Q: The target is the ribonuclease P protein component from an unclassified Demequina: MRRGSRSGRKTMVVYVERTGDASSIAGFAVSRAVGVAVVRNRVKRRLRAIAAELLPTLPAGTHLVVRALPPAAGSSYETLRRDLRDAASSALRKASL

The starting binder is a nanobody: QVQLVESGGGSVQAGGSLRLSCVASGDTSSTKIMGWFRQAPGKEREGVAALNLLLGLTYYADSVKGRFTVSLDNAKNTVYLQMNSLKPEDTALYYCAAGKVNFNLKRDTEKVDYWGQGTQVTVSA

Backbone model:
């Protein structure tokens, strides 16, 4: 049985699903609530860079979805990085149960 | 270059406890996973426990779950293996392992980038 888990922080919510796939992937959702297109693209680009650091360290077949919240637009890269790592860690622990 | 130095091995009676330490030194910035493998005489090296240094996630072999705990002291670049309720079957040379990418305890020894020299654990009946 495959179940998704999620965990939230100030700047984002992270969803985790373990699949039977050989590789791990990350997806990103940045709604209009985060800002105008330029802002949303910048947030997405930063989240993509952070996820790229994490993906090789995850078990095979891990699917992450990162949903940005409005505070992400004004937050530093390091705040986004900390929030993504903390939320991913929490979501992955829940999925292992 | 990363160097791994294990300590804390020794002899103990069954039911006893030991704590192994692995100090990582050198350029550790790219090391993301640390863990422990062991090899008993006449057997293949097997994974025991691993810790994801970025996310704090831990993984254990089925044979040690509930008895062994892996942990990290960030300030000292040290990973510990607390071994409780030791059995004679736990007798082995224990190796610290480190990697830049995830390694599976059952089959990914080739993804390990650095090995320690090993510390002997002997559990007598």

Where do they meet?

A: The binder's CDR2 lies against two target helices, around Leu54 and Ser89, while CDR1 and CDR3 approach target Thr57. Every structure and binding outcome here is computed, not measured. Numbering is sequential along each chain, with no antibody scheme.

Q: Binder Ile33 grazes target Thr57, and binder Leu54 rests against target Glu53 and Leu54. How would you characterise the impact of p.Ile33Lys + p.Leu54Tyr on the bound state?

A: It is predicted to be destabilised. No reliable pose emerges to show which mutation matters.

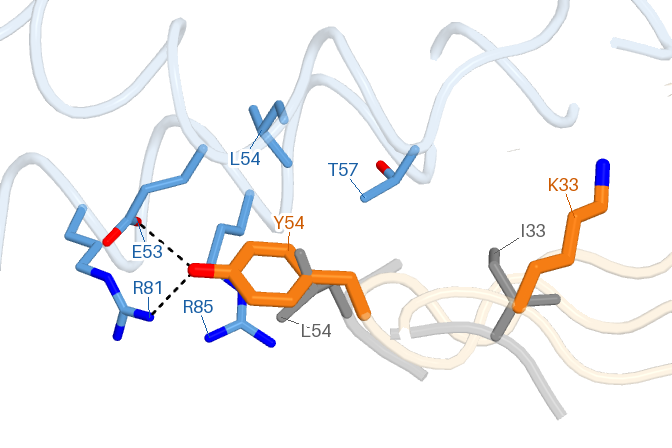
Mutations p.Ile33Lys + p.Leu54Tyr near target Glu53, Leu54 and Thr57, with old side chains gray, new ones orange and target residues blue. Throughout, dashed lines are the polar contacts of just the one model drawn; the description keeps to bonds found in a majority of the models.

Q: Binder Val101 touches target Pro56. Changing it along with that same leucine gives p.Leu54Arg + p.Val101Asp: weaker or stronger?

A: Weaker, by prediction, with an uncertain pose. Placing charges at two nonpolar contacts may be costly.

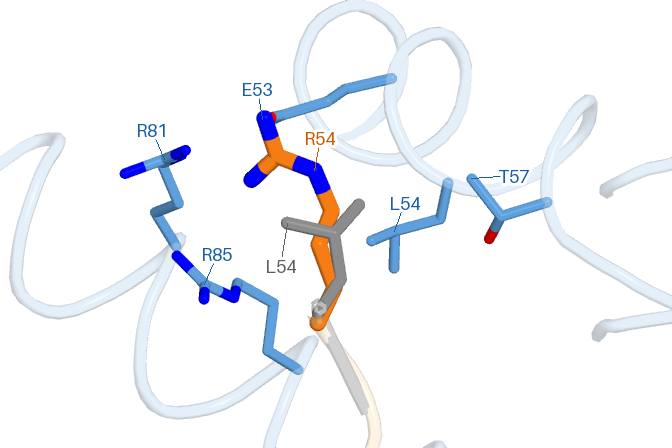
Mutation p.Leu54Arg, overlaid on the earlier pose, near target Glu53 and Leu54.

Q: Binder Leu57 lies against target Leu92 and Arg93, while binder Lys106 has no lasting contact. Assume p.Leu57Asn + p.Lys106Arg is introduced. Is binding predicted to drop?

A: No, it's predicted to rise sharply, making this the running best. Binder Asn57 hydrogen-bonds to target Ser89's backbone and side chain, and binder Tyr59 gains packing and a hydrogen bond with target Leu97, though binder Gly56 loses its bond to target Arg93. The new arginine finds no steady partner, so the amide is the likelier contributor, but it isn't isolated.

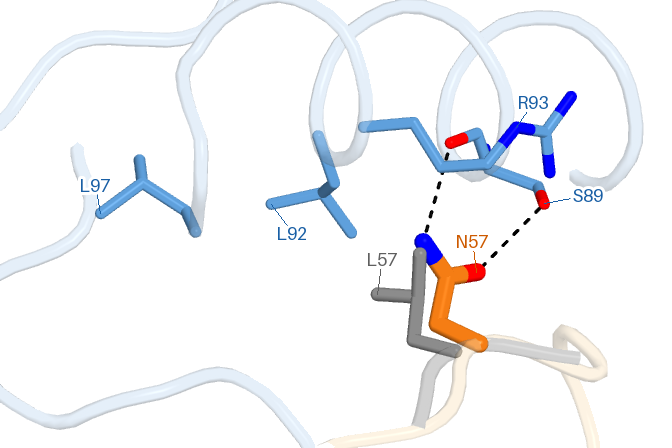
Mutation p.Leu57Asn beside target Ser89, Leu92 and Arg93.

Q: Binder Asn102 bonds backbone to backbone with target Pro56 and touches target Thr57 and Leu58. Quick check on p.Asn102Asp: gain, loss, or wash?

A: A predicted loss. Those contacts survive, but binder Tyr59 loses its hydrogen bond to target Leu97. Partly burying a carboxylate may also hurt.

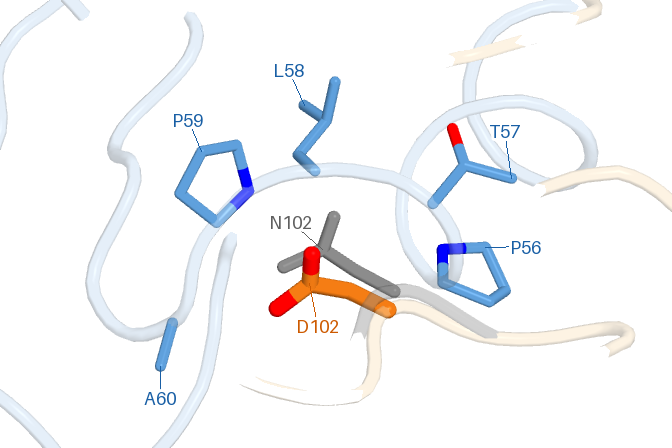
Mutation p.Asn102Asp beside target Pro56, Thr57 and Leu58.

Q: What would you expect from p.Leu54His, replacing the leucine that meets target Glu53 and Leu54?

A: Expect much weaker binding. There is no dependable pose, but a polar ring may substitute poorly for leucine's hydrocarbon.

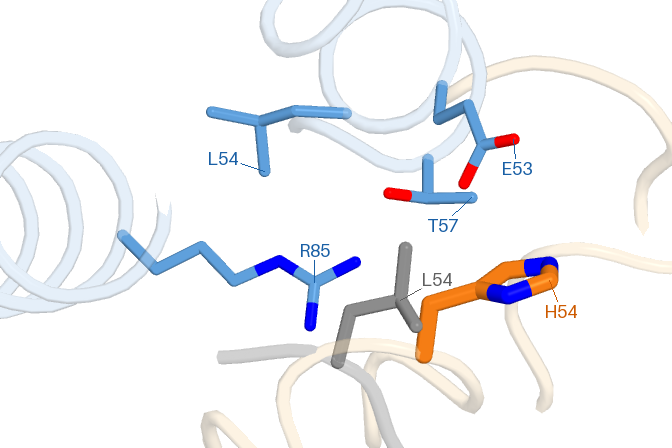
Mutation p.Leu54His near target Glu53 and Leu54.

Q: Binder Lys32 touches target Thr57. What does replacing it and that leucine, p.Lys32Asn + p.Leu54Gln, do to the bound state?

A: The modelled complex is destabilised. Binder Asn32 keeps that contact, while binder Gln54 trades leucine's packing for hydrogen bonds to target Arg85, and binder Tyr59 loses its bond to target Leu97. The new bonds apparently don't cover the losses.

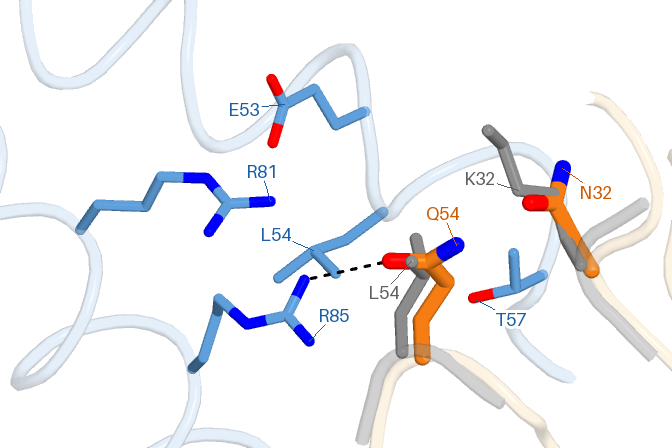
Mutations p.Lys32Asn + p.Leu54Gln near target Glu53, Thr57 and Arg85.

Q: Weaker or stronger: p.Leu54Val, keeping the side chain by target Glu53 and Leu54 nonpolar?

A: Much weaker in the prediction. Valine touches target Thr57 instead, probably because it is too short to reach leucine's partners.

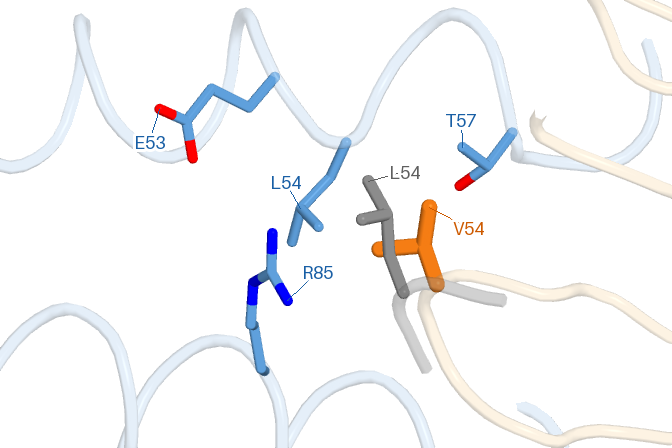
Mutation p.Leu54Val near target Glu53, Leu54 and Thr57.

Q: Binder Leu105, in CDR3, has no steady contact. Assuming p.Leu105Glu, is binding predicted to drop?

A: No, it's predicted to rise, and the mutation joins the running best. The glutamate only brushes target Arg18, suggesting loose charge attraction. Binder Asn57 also gains contact with target Leu92, and binder Asn102 a hydrogen bond to target Thr57's backbone.

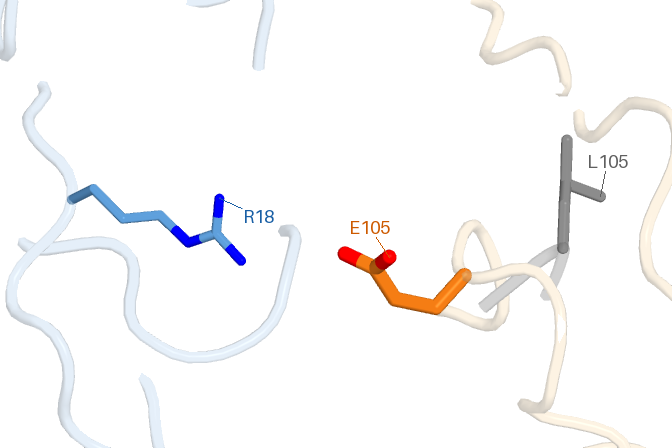
Mutation p.Leu105Glu near target Arg18.

Q: Binder Leu55 contacts target Leu54 and Arg85, and its backbone bonds to target Ser89. Binder Lys100 skims target Pro56 and Thr57. Is p.Leu55Ile + p.Lys100Arg a gain, loss, or wash?

A: A computed gain, and both are carried forward. Isoleucine keeps the old contacts and adds packing against target Ser89, while binder Leu54 now reaches target Arg85 and binder Asn57 leaves target Leu92. The arginine still only skims. Isoleucine's branching may fit better, though the two effects aren't separated.

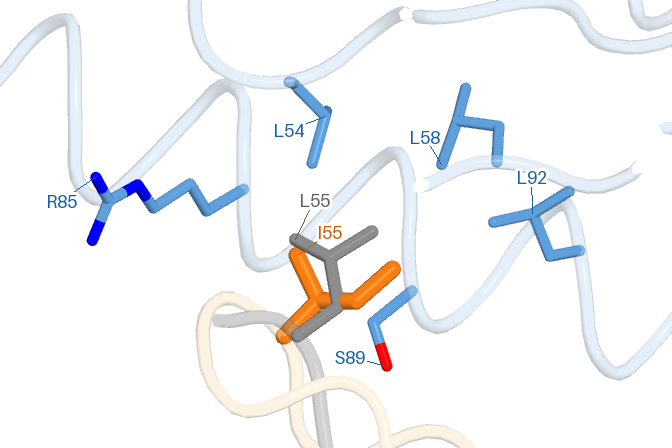
Mutation p.Leu55Ile among target Leu54, Arg85 and Ser89.

Q: Binder Leu54 now meets target Glu53, Leu54 and Arg85, and binder Tyr59 lies against target Pro59 and Leu97. How does p.Leu54Lys + p.Tyr59Leu affect the bound state?

A: It is predicted to be greatly destabilised. No trustworthy pose results, perhaps because two packing sites change together.

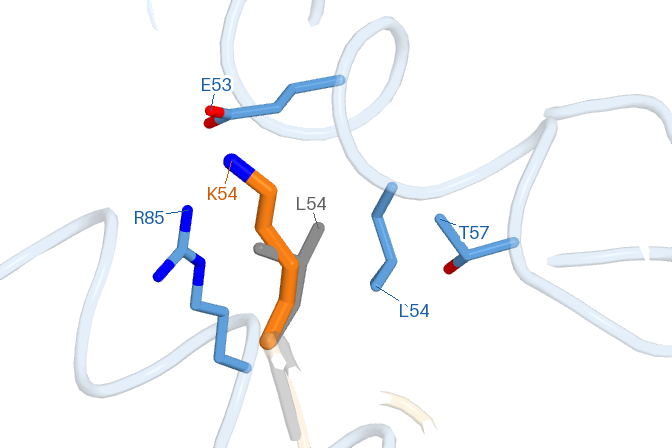
Mutation p.Leu54Lys, overlaid on the earlier pose, near target Glu53, Leu54 and Arg85.

Q: With leucine holding those three contacts, is p.Leu54Val weaker or stronger on this running best?

A: Weaker, as modelled. Valine retains only target Arg85, again suggesting insufficient reach.

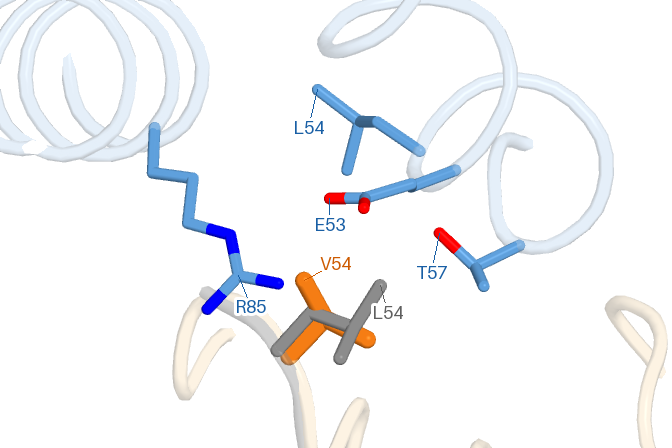
Mutation p.Leu54Val near target Glu53, Leu54 and Arg85.

Q: Binder Ile55 nestles among target Leu54, Arg85 and Ser89. Suppose p.Ile55Lys is introduced. Does predicted binding drop?

A: Yes, it's predicted to drop steeply. The pose is unresolved, but lysine would bring charge beside a target leucine and arginine, probably suiting neither.

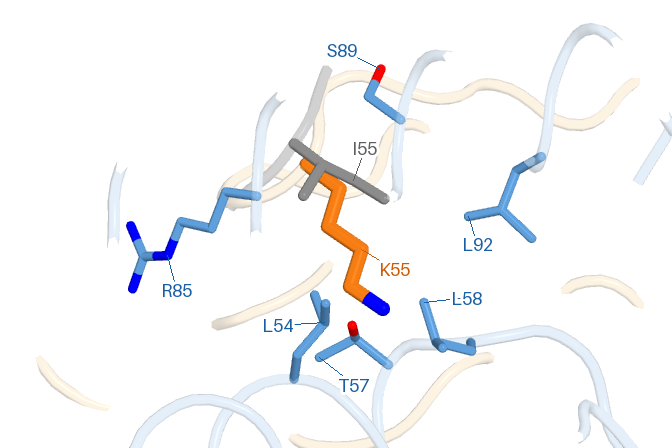
Mutation p.Ile55Lys, overlaid on the earlier pose, among target Leu54, Arg85 and Ser89.

Q: And the opposite charge among those same neighbours, p.Ile55Asp: gain, loss, or wash?

A: A large predicted loss, also without a reliable pose. Since both charges lose, this spot seems to need nonpolar packing.

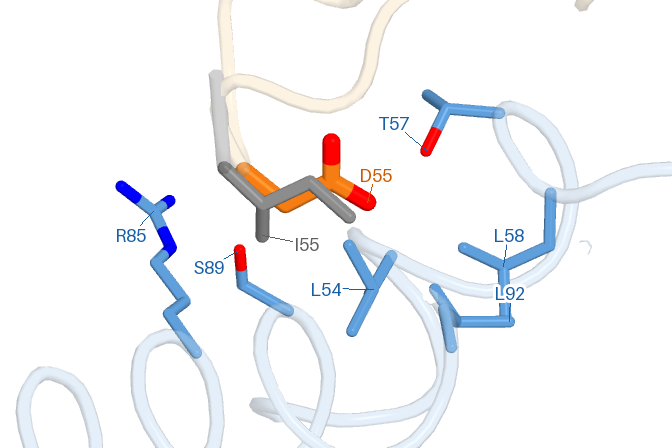
Mutation p.Ile55Asp, overlaid on the earlier pose, among target Leu54, Arg85 and Ser89.

Q: Binder Arg100 grazes target Pro56 and Thr57, while binder Asn102 bonds to both their backbones. What would you expect from p.Arg100Trp + p.Asn102Tyr?

A: Expect weaker binding. Tryptophan remains peripheral. Tyrosine adds contact with target Pro59 but loses the bond to target Thr57, which may be worth more.

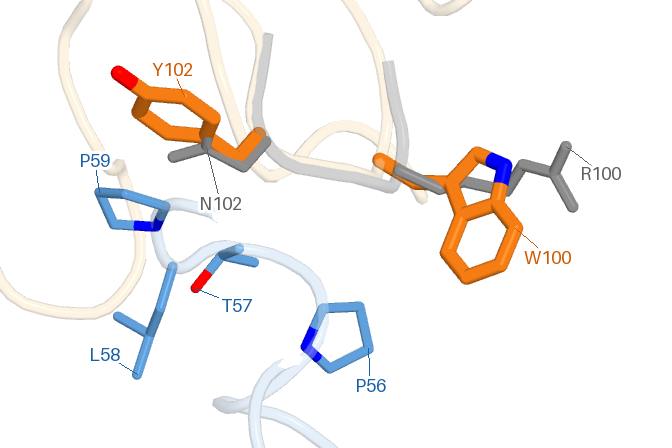
Mutations p.Arg100Trp + p.Asn102Tyr near target Pro56, Thr57 and Pro59.

Q: Binder Asn57 hydrogen-bonds twice to target Ser89. How would you characterise the bound state with p.Asn57Val?

A: Destabilised, according to the prediction. Valine touches target Ser89 and Leu92, but its side chain cannot hydrogen-bond, which supports a role for the amide.

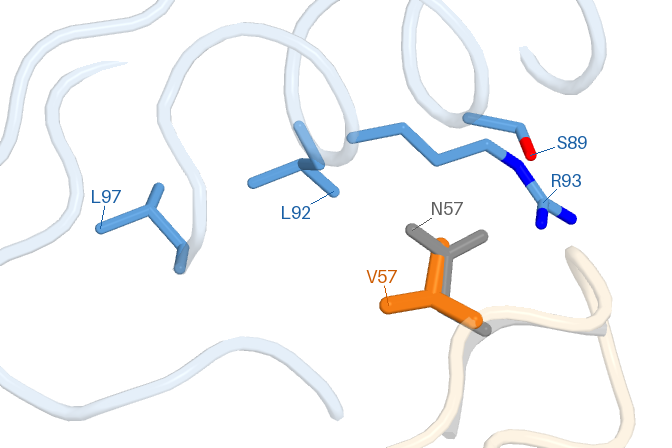
Mutation p.Asn57Val beside target Ser89 and Leu92.

Q: Binder Ile33 now rests on target Thr57. Changing it and that same asparagine gives p.Ile33Phe + p.Asn57Leu: weaker or stronger?

A: Predicted to be far weaker. Phenylalanine keeps the threonine contact, while leucine returns to target Leu92 and Arg93. Losing the bonds to target Ser89 is a plausible cause, though the ring's bulk may contribute.

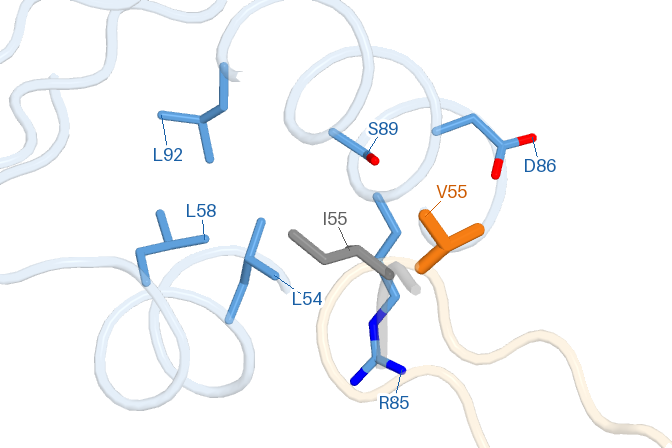
Mutation p.Ile55Val among target Leu54, Arg85 and Ser89.

Q: That valine substitution belongs to a separate mutant, p.Ile55Val + p.Asn102Asp, which comes just before p.Ile33Phe + p.Asn57Leu and starts from the same running best. It alters the packing at target Leu54, Arg85 and Ser89 and the amide bonded to target Thr57. Is binding predicted to drop?

A: Yes, predicted to drop greatly, with no dependable pose. The aspartate is already unfavorable alone, so valine's share is unclear.

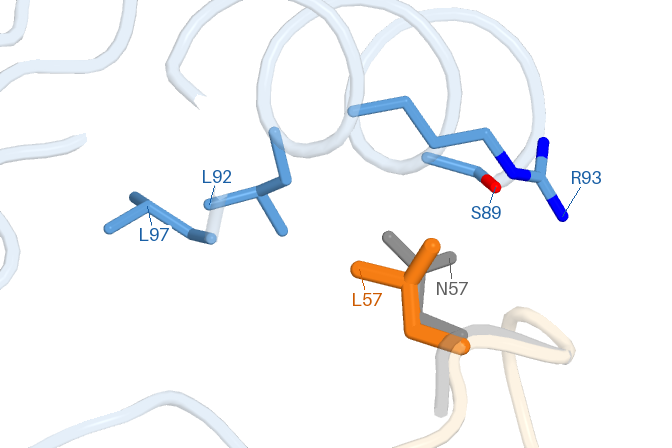
Mutation p.Asn57Leu, from the p.Ile33Phe + p.Asn57Leu mutant, beside target Ser89, Leu92 and Arg93.

Q: Binder Ile55 has its three packing partners, and binder Asn104 brushes target Pro59. Quick check on p.Ile55Leu + p.Asn104Leu: gain, loss, or wash?

A: A large computed loss. Binder Leu55 lacks the packing against target Ser89, binder Leu54 leaves target Arg85, and binder Leu104 has no steady partner. A new salt bridge from binder Glu105 to target Arg18 apparently cannot compensate.

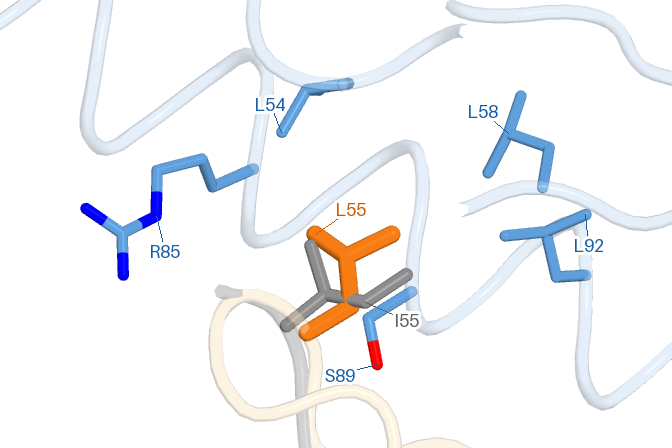
Mutation p.Ile55Leu among target Leu54, Arg85 and Ser89.

Q: Binder Leu54 touches target Glu53, Leu54 and Arg85, and binder Asn102 bonds to target Pro56 and Thr57. What would you expect from p.Leu54Phe + p.Asn102Phe?

A: Expect much weaker binding. The rings add contacts with target Arg81 and Pro59 respectively, but the bond to target Thr57 disappears and binder Tyr59 leaves target Pro59. Extra bulk may disturb the fit.

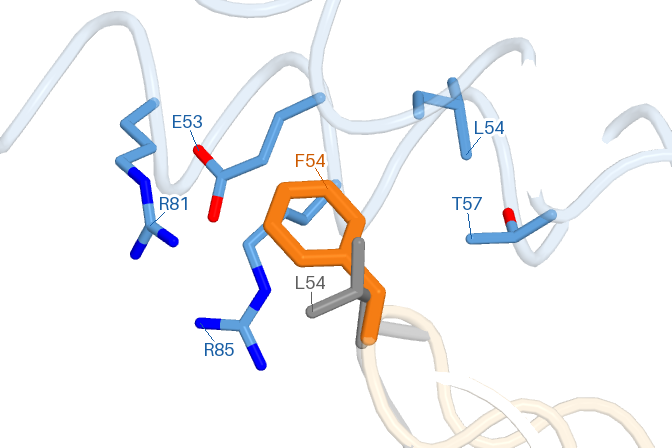
Mutation p.Leu54Phe near target Glu53, Leu54, Arg81 and Arg85.

Q: Which design is best overall?

A: The one carrying p.Leu55Ile + p.Leu57Asn + p.Lys100Arg + p.Leu105Glu + p.Lys106Arg: QVQLVESGGGSVQAGGSLRLSCVASGDTSSTKIMGWFRQAPGKEREGVAALNLLIGNTYYADSVKGRFTVSLDNAKNTVYLQMNSLKPEDTALYYCAAGRVNFNERRDTEKVDYWGQGTQVTVSA

Its interface is confidently modelled, and its predicted binding is far better than the starting design's.

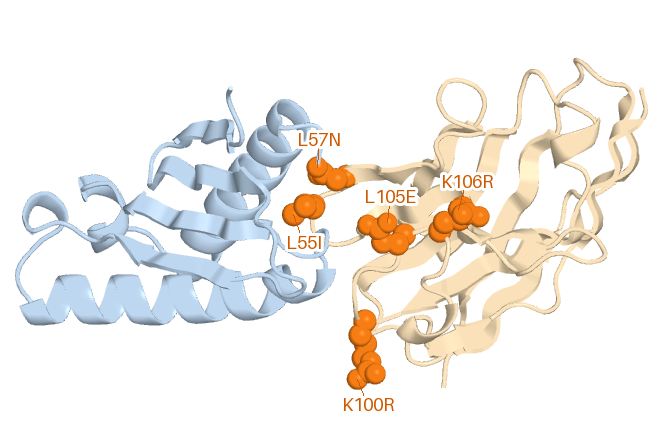
The final complex, with the target pale blue, the binder pale orange and mutated side chains as orange spheres.

Q: What does this target want from a binder?

A: The predictions favor closely fitted aliphatic side chains against the target helices: leucine at binder position 54 and isoleucine at 55. They favor neutral asparagines at binder positions 57 and 102, bonding to target Ser89 and the target backbone at Pro56 and Thr57. Binder Asn52 also bonds to target Thr57, binder Tyr59 covers target Pro59 and Leu97, and binder Glu105 helps near target Arg18.

They disfavor charge at binder position 55, polar, aromatic or shorter replacements at 54, nonpolar ones at 57, and acid or rings at 102, although several of these appear only in paired mutations.